A nanobody against a cyclophilin TM1367-like protein

The surface this nanobody covered was a patch of strands bearing two tryptophans and a tyrosine, bordered by loops that mix charged and nonpolar side chains. It belongs to a cyclophilin TM1367-like domain-containing protein from Alphaproteobacteria. All structures and binding effects here were predicted rather than measured, and could be mistaken.

Target sequence: MARIRFDFGSQTLDAILLDGPTAEAVAAALPFSAAVLTWGEEVYFEVPVKAAREPEARVVVTAGEIVYWPEGPAIAIGYGRTPISRDGEIRLAAPCNLFARAEGDVRTLATVAPGTRVTVTRLD

Starting nanobody: QLQLVESGGGLVQPGGSLRLSCEASGFTFRVLIDAWYRQAPGKQRELVAFISSDDKIDYADSVKGRFTISRDNAKNTVYLQMNSLRPEDTAIYYCAKVALGRDLRLMIYWGKGTPVTVSS

Structure prediction before any mutation:
Amino acid sequence: MARIRFDFGSQTLDAILLDGPTAEAVAAALPFSAAVLTWGEEVYFEVPVKAAREPEARVVVTAGEIVYWPEGPAIAIGYGRTPISRDGEIRLAAPCNLFARAEGDVRTLATVAPGTRVTVTRLD
Amino acid sequence: QLQLVESGGGLVQPGGSLRLSCEASGFTFRVLIDAWYRQAPGKQRELVAFISSDDKIDYADSVKGRFTISRDNAKNTVYLQMNSLRPEDTAIYYCAKVALGRDLRLMIYWGKGTPVTVSS
Repeated sequence: MARIRFDFGSQTLDAILLDGPTAEAVAAALPFSAAVLTWGEEVYFEVPVKAAREPEARVVVTAGEIVYWPEGPAIAIGYGRTPISRDGEIRLAAPCNLFARAEGDVRTLATVAPGTRVTVTRLD
Repeated sequence: QLQLVESGGGLVQPGGSLRLSCEASGFTFRVLIDAWYRQAPGKQRELVAFISSDDKIDYADSVKGRFTISRDNAKNTVYLQMNSLRPEDTAIYYCAKVALGRDLRLMIYWGKGTPVTVSS
């Protein structure tokens, strides 16, 4: 039920936090900002969040699933094919913890350029 | 000097087998993924097999049960064992590495490719 906003400047993406230790750690660190990186049809950015990789961490996600990459540490939002995708899938570079689901269409992230500042804030 | 060198390609009859090798040298970045791709004439390069640094493996549906990816970290070598080869497996096969560079930049490095032809 807790909601967060990714504000990329020209656009925003809202999401619902899921239950679990990663979502709790992200919520506790809000607000924060970072410079966006891209990797194919994926935006990601470093976050001041420590969380261990969860047992159900996954490499392939579906559109709207928002994940935490422990090695960054980073948040990643894939919206289409990455350089390692197979068969149109959204494939991440490492197993990542699912911690949020987007409320809007993640394909709008196609307009977000590398170096864009993202600010992440809690909504309620 | 970063290099990925594939070997083991060639001509083979349908039903035959080949083992591809990819030897890496000069890598100082953290490698997250080792992969094999192929590109058939007139087609886009496609992922064939994948192995992550934590040993998760995946295959394209068209090769499952016939191809096996493996690696020997002591030799900096990644392998693709290709069994029950079919004419539609004809392609140039490339090894690739996904590495983590400075400032969280993800990079992908490619070998020069090794051709595989499956025909009678």

Numbering runs sequentially along each chain, with no antibody scheme. At the start, the binder's CDR3 lay across the strands, with L106 against target W39, Y44, W69 and A93. In CDR1, R30 formed a salt bridge with target E71. In CDR2, F50 rested on target R91, and D58 paired with target R86 and R91. Each variant was made from the best design so far, the working design, and compared with it.

The bottom line on D54E, G101L and I108M was improved predicted binding. In CDR2, E54 lay against target P95 just as the aspartate had. In CDR3, position 101 had no steady partner before or after, and position 108 still only grazed target P83 and I84. The contacts did not explain the gain. All three mutations entered the working design.

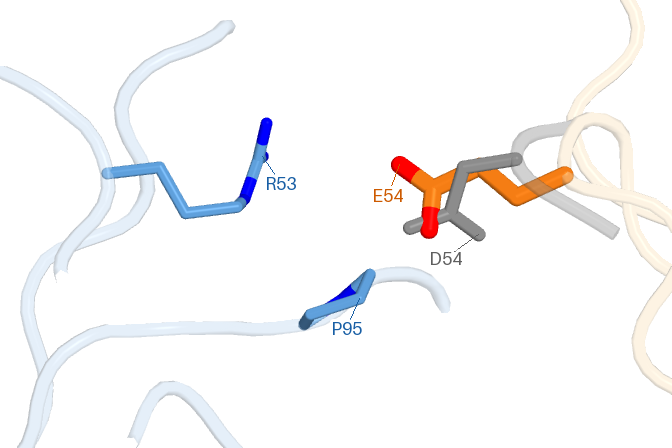
Binder D54E beside target R53 and P95, with the old side chain gray, the new one orange and target residues blue. Each close-up shows one of several predicted models, with close polar atoms joined by dashes; only those that persist from model to model count as bonds in the text.

Together, R30H, L104A and L106N severely compromised predicted affinity. H30 lost the salt bridge to target E71. In CDR3, A104 gave up target E46 and G72 and merely brushed L37, while N106 had no steady contact, and both backbone hydrogen bonds to target Y44 disappeared. New packing by binder L32, L47 and M108 did not compensate. Stripping two leucines from a largely nonpolar surface was a likely cause, though the three mutations could not be separated.

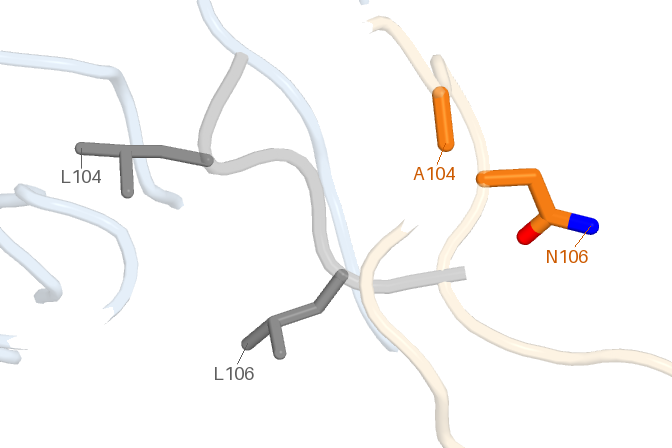
Binder L104A and L106N, with the old binder laid onto the new pose and no target residue near enough to draw.

In the F50Y and L106G variant, the modelled interaction was greatly weakened. Y50 stayed on target R91 and added a hydrogen bond to it. G106 kept the backbone bond to target Y44 but had no side chain to set against W39, Y44, W69 and A93. That missing packing looked the likelier culprit, suggesting that the backbone bond alone was not enough.

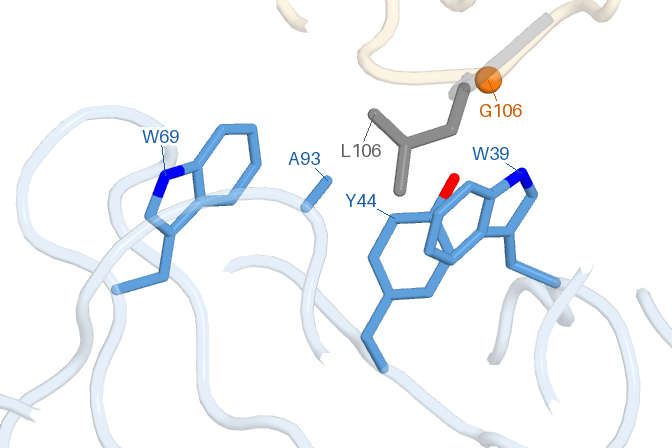
Binder L106G among target W39, Y44, W69 and A93.

Computed against the working design, R30N with L106W was strongly negative for binding. W106 reached the same target residues as the leucine and kept its backbone bond, whereas N30 lost the salt bridge to target E71. The indole may have fitted poorly in a space suited to leucine, the lost charge may have mattered, or both.

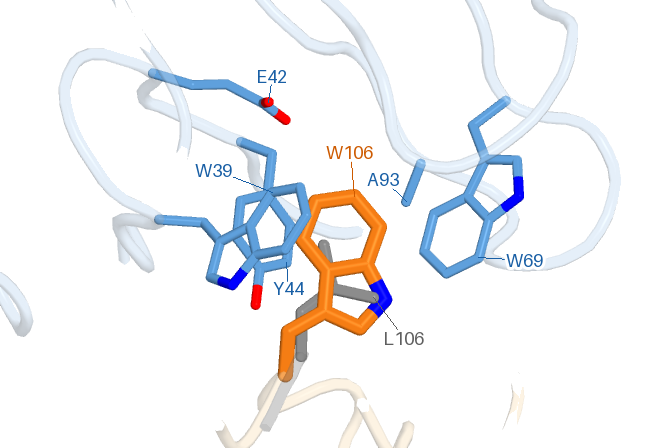
Binder L106W with target W39, E42, Y44, W69 and A93.

With D58N and L104P, the binder's predicted hold tightened. N58 exchanged the salt bridges to target R86 and R91 for a hydrogen bond and packing with R86. P104 stayed against target E46 and G72 and kept the backbone bond to Y44. Binder L47 and F50 settled onto target I84 and binder M108 onto target P83, while binder I33 left target A93. Proline restricts the backbone and may have steadied CDR3 in its bound shape, but neither mutation was tested alone. Both were carried forward.

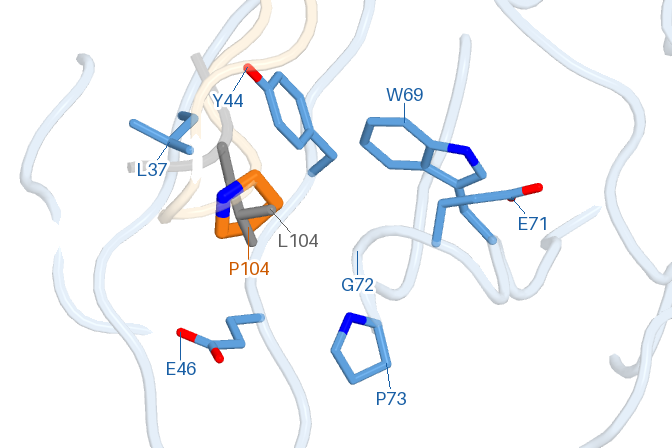
Binder L104P with nearby target residues, including Y44, E46, W69 and G72.

When I33F, N58W, P104V and R105W went into the binder, expected affinity fell sharply. Beforehand, I33 in CDR1 had touched target I84, N58 target R86, P104 target E46 and G72, and R105 in CDR3 target L37. The variant could not be placed reliably, so its contacts were unknown. Three new aromatic side chains may have been too much for the interface to accommodate.

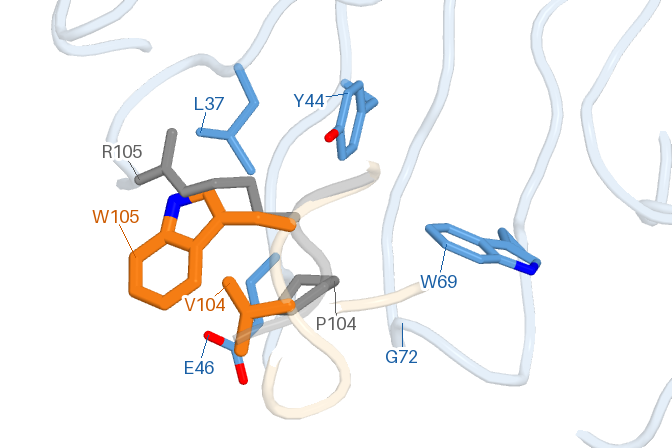
Binder P104V and R105W, laid onto the earlier design's pose, near target L37, Y44, E46, W69 and G72.

For S52T, S53D, L100Q and D103G, the verdict was better predicted binding. The two CDR2 positions had no steady contact in either form. In CDR3, Q100 preserved the packing on target W69 and added a hydrogen bond to the backbone of E71. Glutamine suits such a boundary, since its methylenes can lie on a ring while its amide reaches a polar partner. Position 103 moved its glancing contact from target L37 to E71 and G72, and losing a carboxylate near that glutamate may have helped. Binder I33 also regained target A93, and binder P104 picked up packing on target Y44. All four mutations joined the working design, with the credit unresolved.

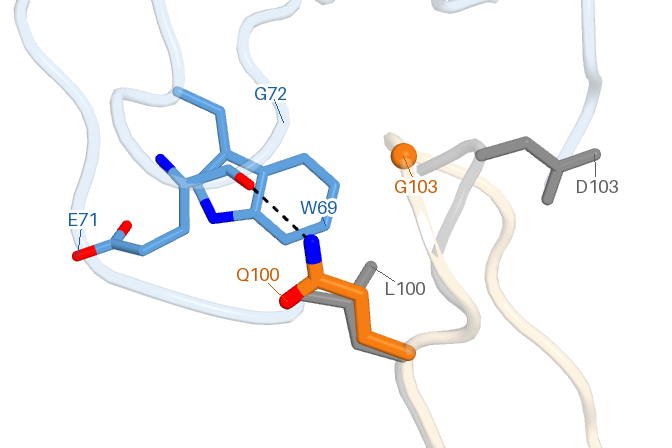
Binder L100Q and D103G beside target W69, E71 and G72.

The F50W and Q100W mutations cut predicted affinity heavily. W50 kept target R91 but lost I84. W100 spread over target W69, E71 and G72 without the glutamine's hydrogen bond, and binder R105 came away from target L37. Either large ring could have disturbed a fit that the smaller residue allowed.

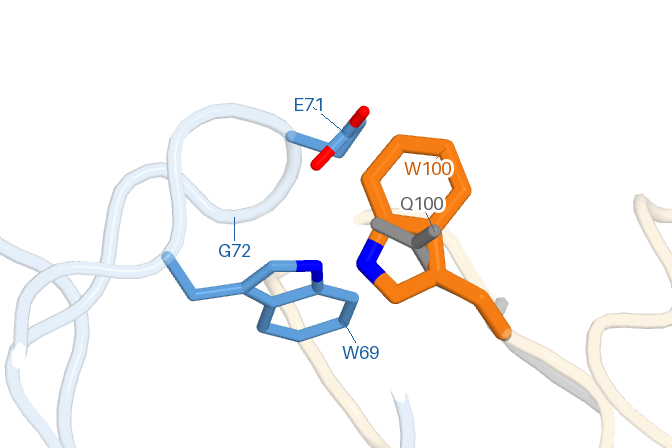
Binder Q100W beside target W69, E71 and G72.

In the variant carrying L32R, G103Q, P104S and M108I, the computed interaction was much weaker, and the pose shifted. In CDR1, R32 traded packing on target W69 for a salt bridge with E71. Q103 only skimmed target E46. Where P104 had sat against target Y44, E46, W69 and G72, serine made just marginal contacts, and I108 kept target W39 but lost P83. The new charge pair apparently could not make up for so much lost packing.

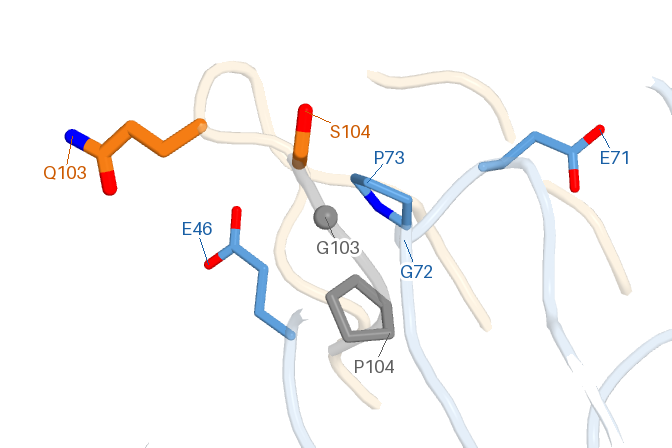
Binder P104S and G103Q, with the old binder laid onto the new pose, near target E46, E71, G72 and P73.

Set against the working design, K56E with M108I came out essentially flat for predicted binding. In CDR2, K56 had no steady partner, and E56 only just reached target V59 and R91. This time I108 retained target P83 and lost W39. Both positions seemed tolerant of these changes, but neither mutation was kept.

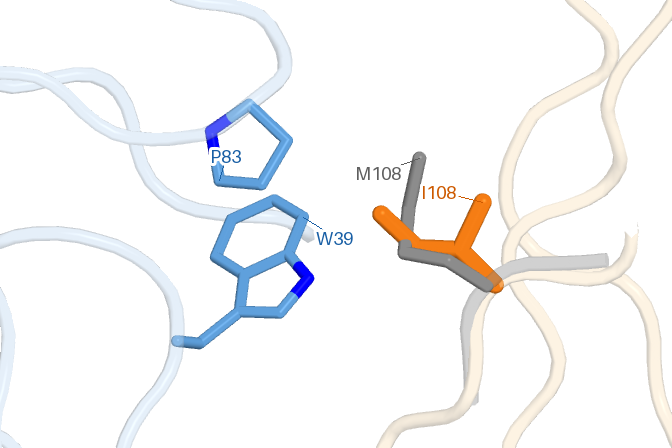
Binder M108I with target W39 and P83.

With Q100L and M108I, the modelled hold on the target loosened. L100 still lay on target W69, but its side chain could not bond to the E71 backbone, and I108 again lost target W39. Binder R30 regained its salt bridge to target E71, while binder R105 left target L37. Since M108I had been tolerated alongside K56E, losing the glutamine and its hydrogen bond was the more plausible cause.

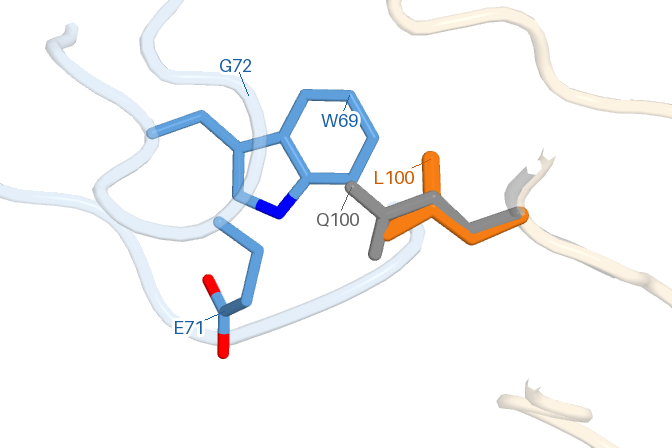
Binder Q100L beside target W69, E71 and G72.

Putting G103Y and R105W into the binder made predicted affinity drop steeply. Y103 found no steady partner where glycine had brushed target E71 and G72. W105 rested on target L37 as the arginine had, and binder P104 now touched that leucine too. These small contact changes did not account for so large a loss. Perhaps the loop needed the backbone freedom of glycine or the charge of arginine.

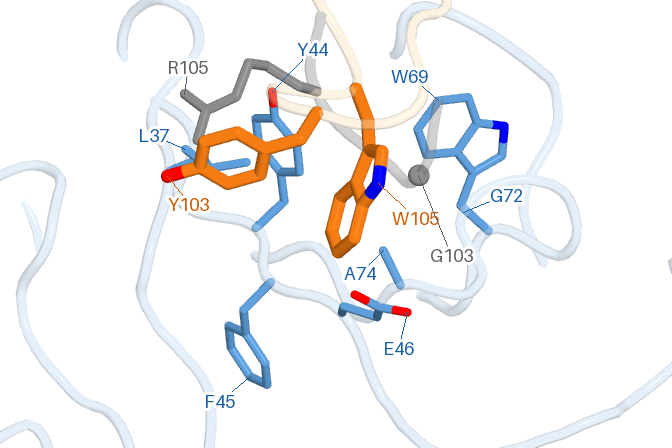
Binder R105W and G103Y with target residues including L37, Y44, E46 and G72.

The net result of R30Q, I33L, N58H and L106D was far poorer predicted binding. No dependable pose emerged. In the working design, R30 had only grazed target E71, I33 had lain on target I84 and A93, and N58 on target R86. L106 had occupied the aromatic patch, where burying an aspartate should be costly, so L106D was the leading suspect among the four.

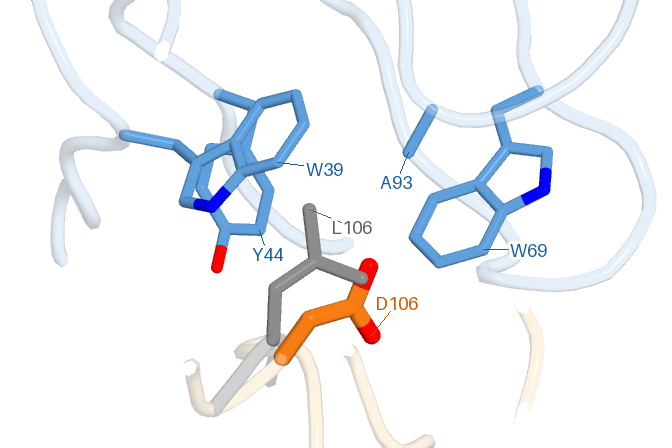
Binder L106D, laid onto the earlier design's pose, among target W39, Y44, W69 and A93.

The N58R, R105G and L106I mutations badly compromised expected affinity. Again the binder's placement was uncertain, leaving only the old contacts to reason from. R58 would bring a positive charge close to target R86, G105 would remove the side chain that lay on target L37, and I106 would present a differently branched shape to the aromatic patch. Any of these could have contributed.

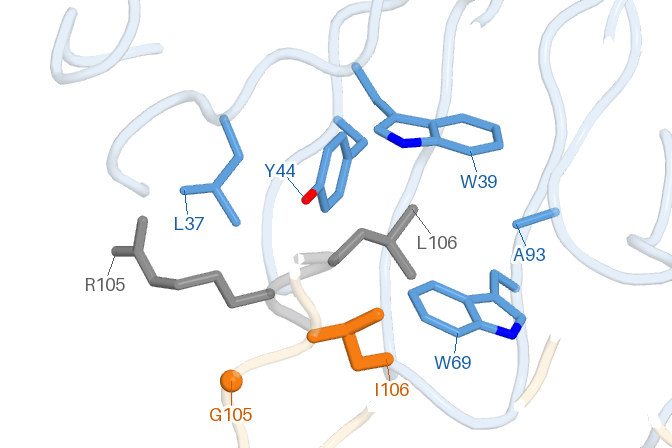
Binder L106I and R105G, laid onto the earlier design's pose, with target L37, W39, Y44, W69 and A93.

In the L32V, F50M and P104F variant, the predicted interaction was greatly weakened. V32 lost target W69 and scarcely reached A93, while M50 kept target I84 and R91. F104 gained target L37 but lost W69, and binder L106 no longer packed against target Y44. The phenyl ring may have disturbed the seating of CDR3, although its effect was not isolated.

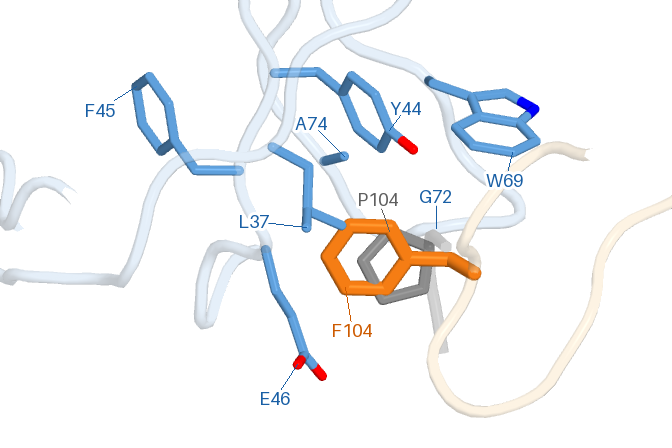
Binder P104F with target residues including L37, Y44, E46, W69 and G72.

The best design overall carried S52T, S53D, D54E, D58N, L100Q, G101L, D103G, L104P and I108M. It was predicted to bind far better than the starting nanobody, with a confidently modelled interface.

Final sequence: QLQLVESGGGLVQPGGSLRLSCEASGFTFRVLIDAWYRQAPGKQRELVAFITDEDKINYADSVKGRFTISRDNAKNTVYLQMNSLRPEDTAIYYCAKVAQLRGPRLMMYWGKGTPVTVSS

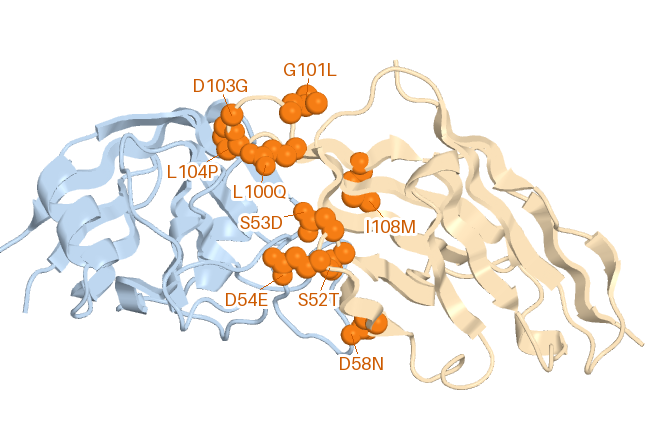
The whole final complex, with the target pale blue, the binder pale orange and side chains that differ from the start as orange spheres.

The predictions favored a binder whose CDR3 fitted closely over the target's aromatic patch. At its center was binder L106, touching target W39, Y44, W69 and A93 and bonding through its backbone to Y44. Every variant that replaced it fared far worse, though all carried other mutations. Around it, the preferred binder residues were a compact proline at 104 and a glutamine at 100 that could both lie on target W69 and bond to the E71 backbone. Binder V98 and M108 covered target W39, binder L32 met target W69, and binder R105 lay on target L37.

Along the target loop from P83 to A93, the models favored nonpolar packing from binder I33, L47 and F50 around target I84, a hydrogen bond from framework Y37 to the target P83 backbone, and a neutral binder N58 against target R86. The starting salt bridges were not needed for better predicted binding. The changes to avoid, with the caution that they were tried in combinations, were shrinking or adding polarity at binder 106, trading packing for a charge pair, removing the amide at 100, and introducing bulky aromatics into CDR3.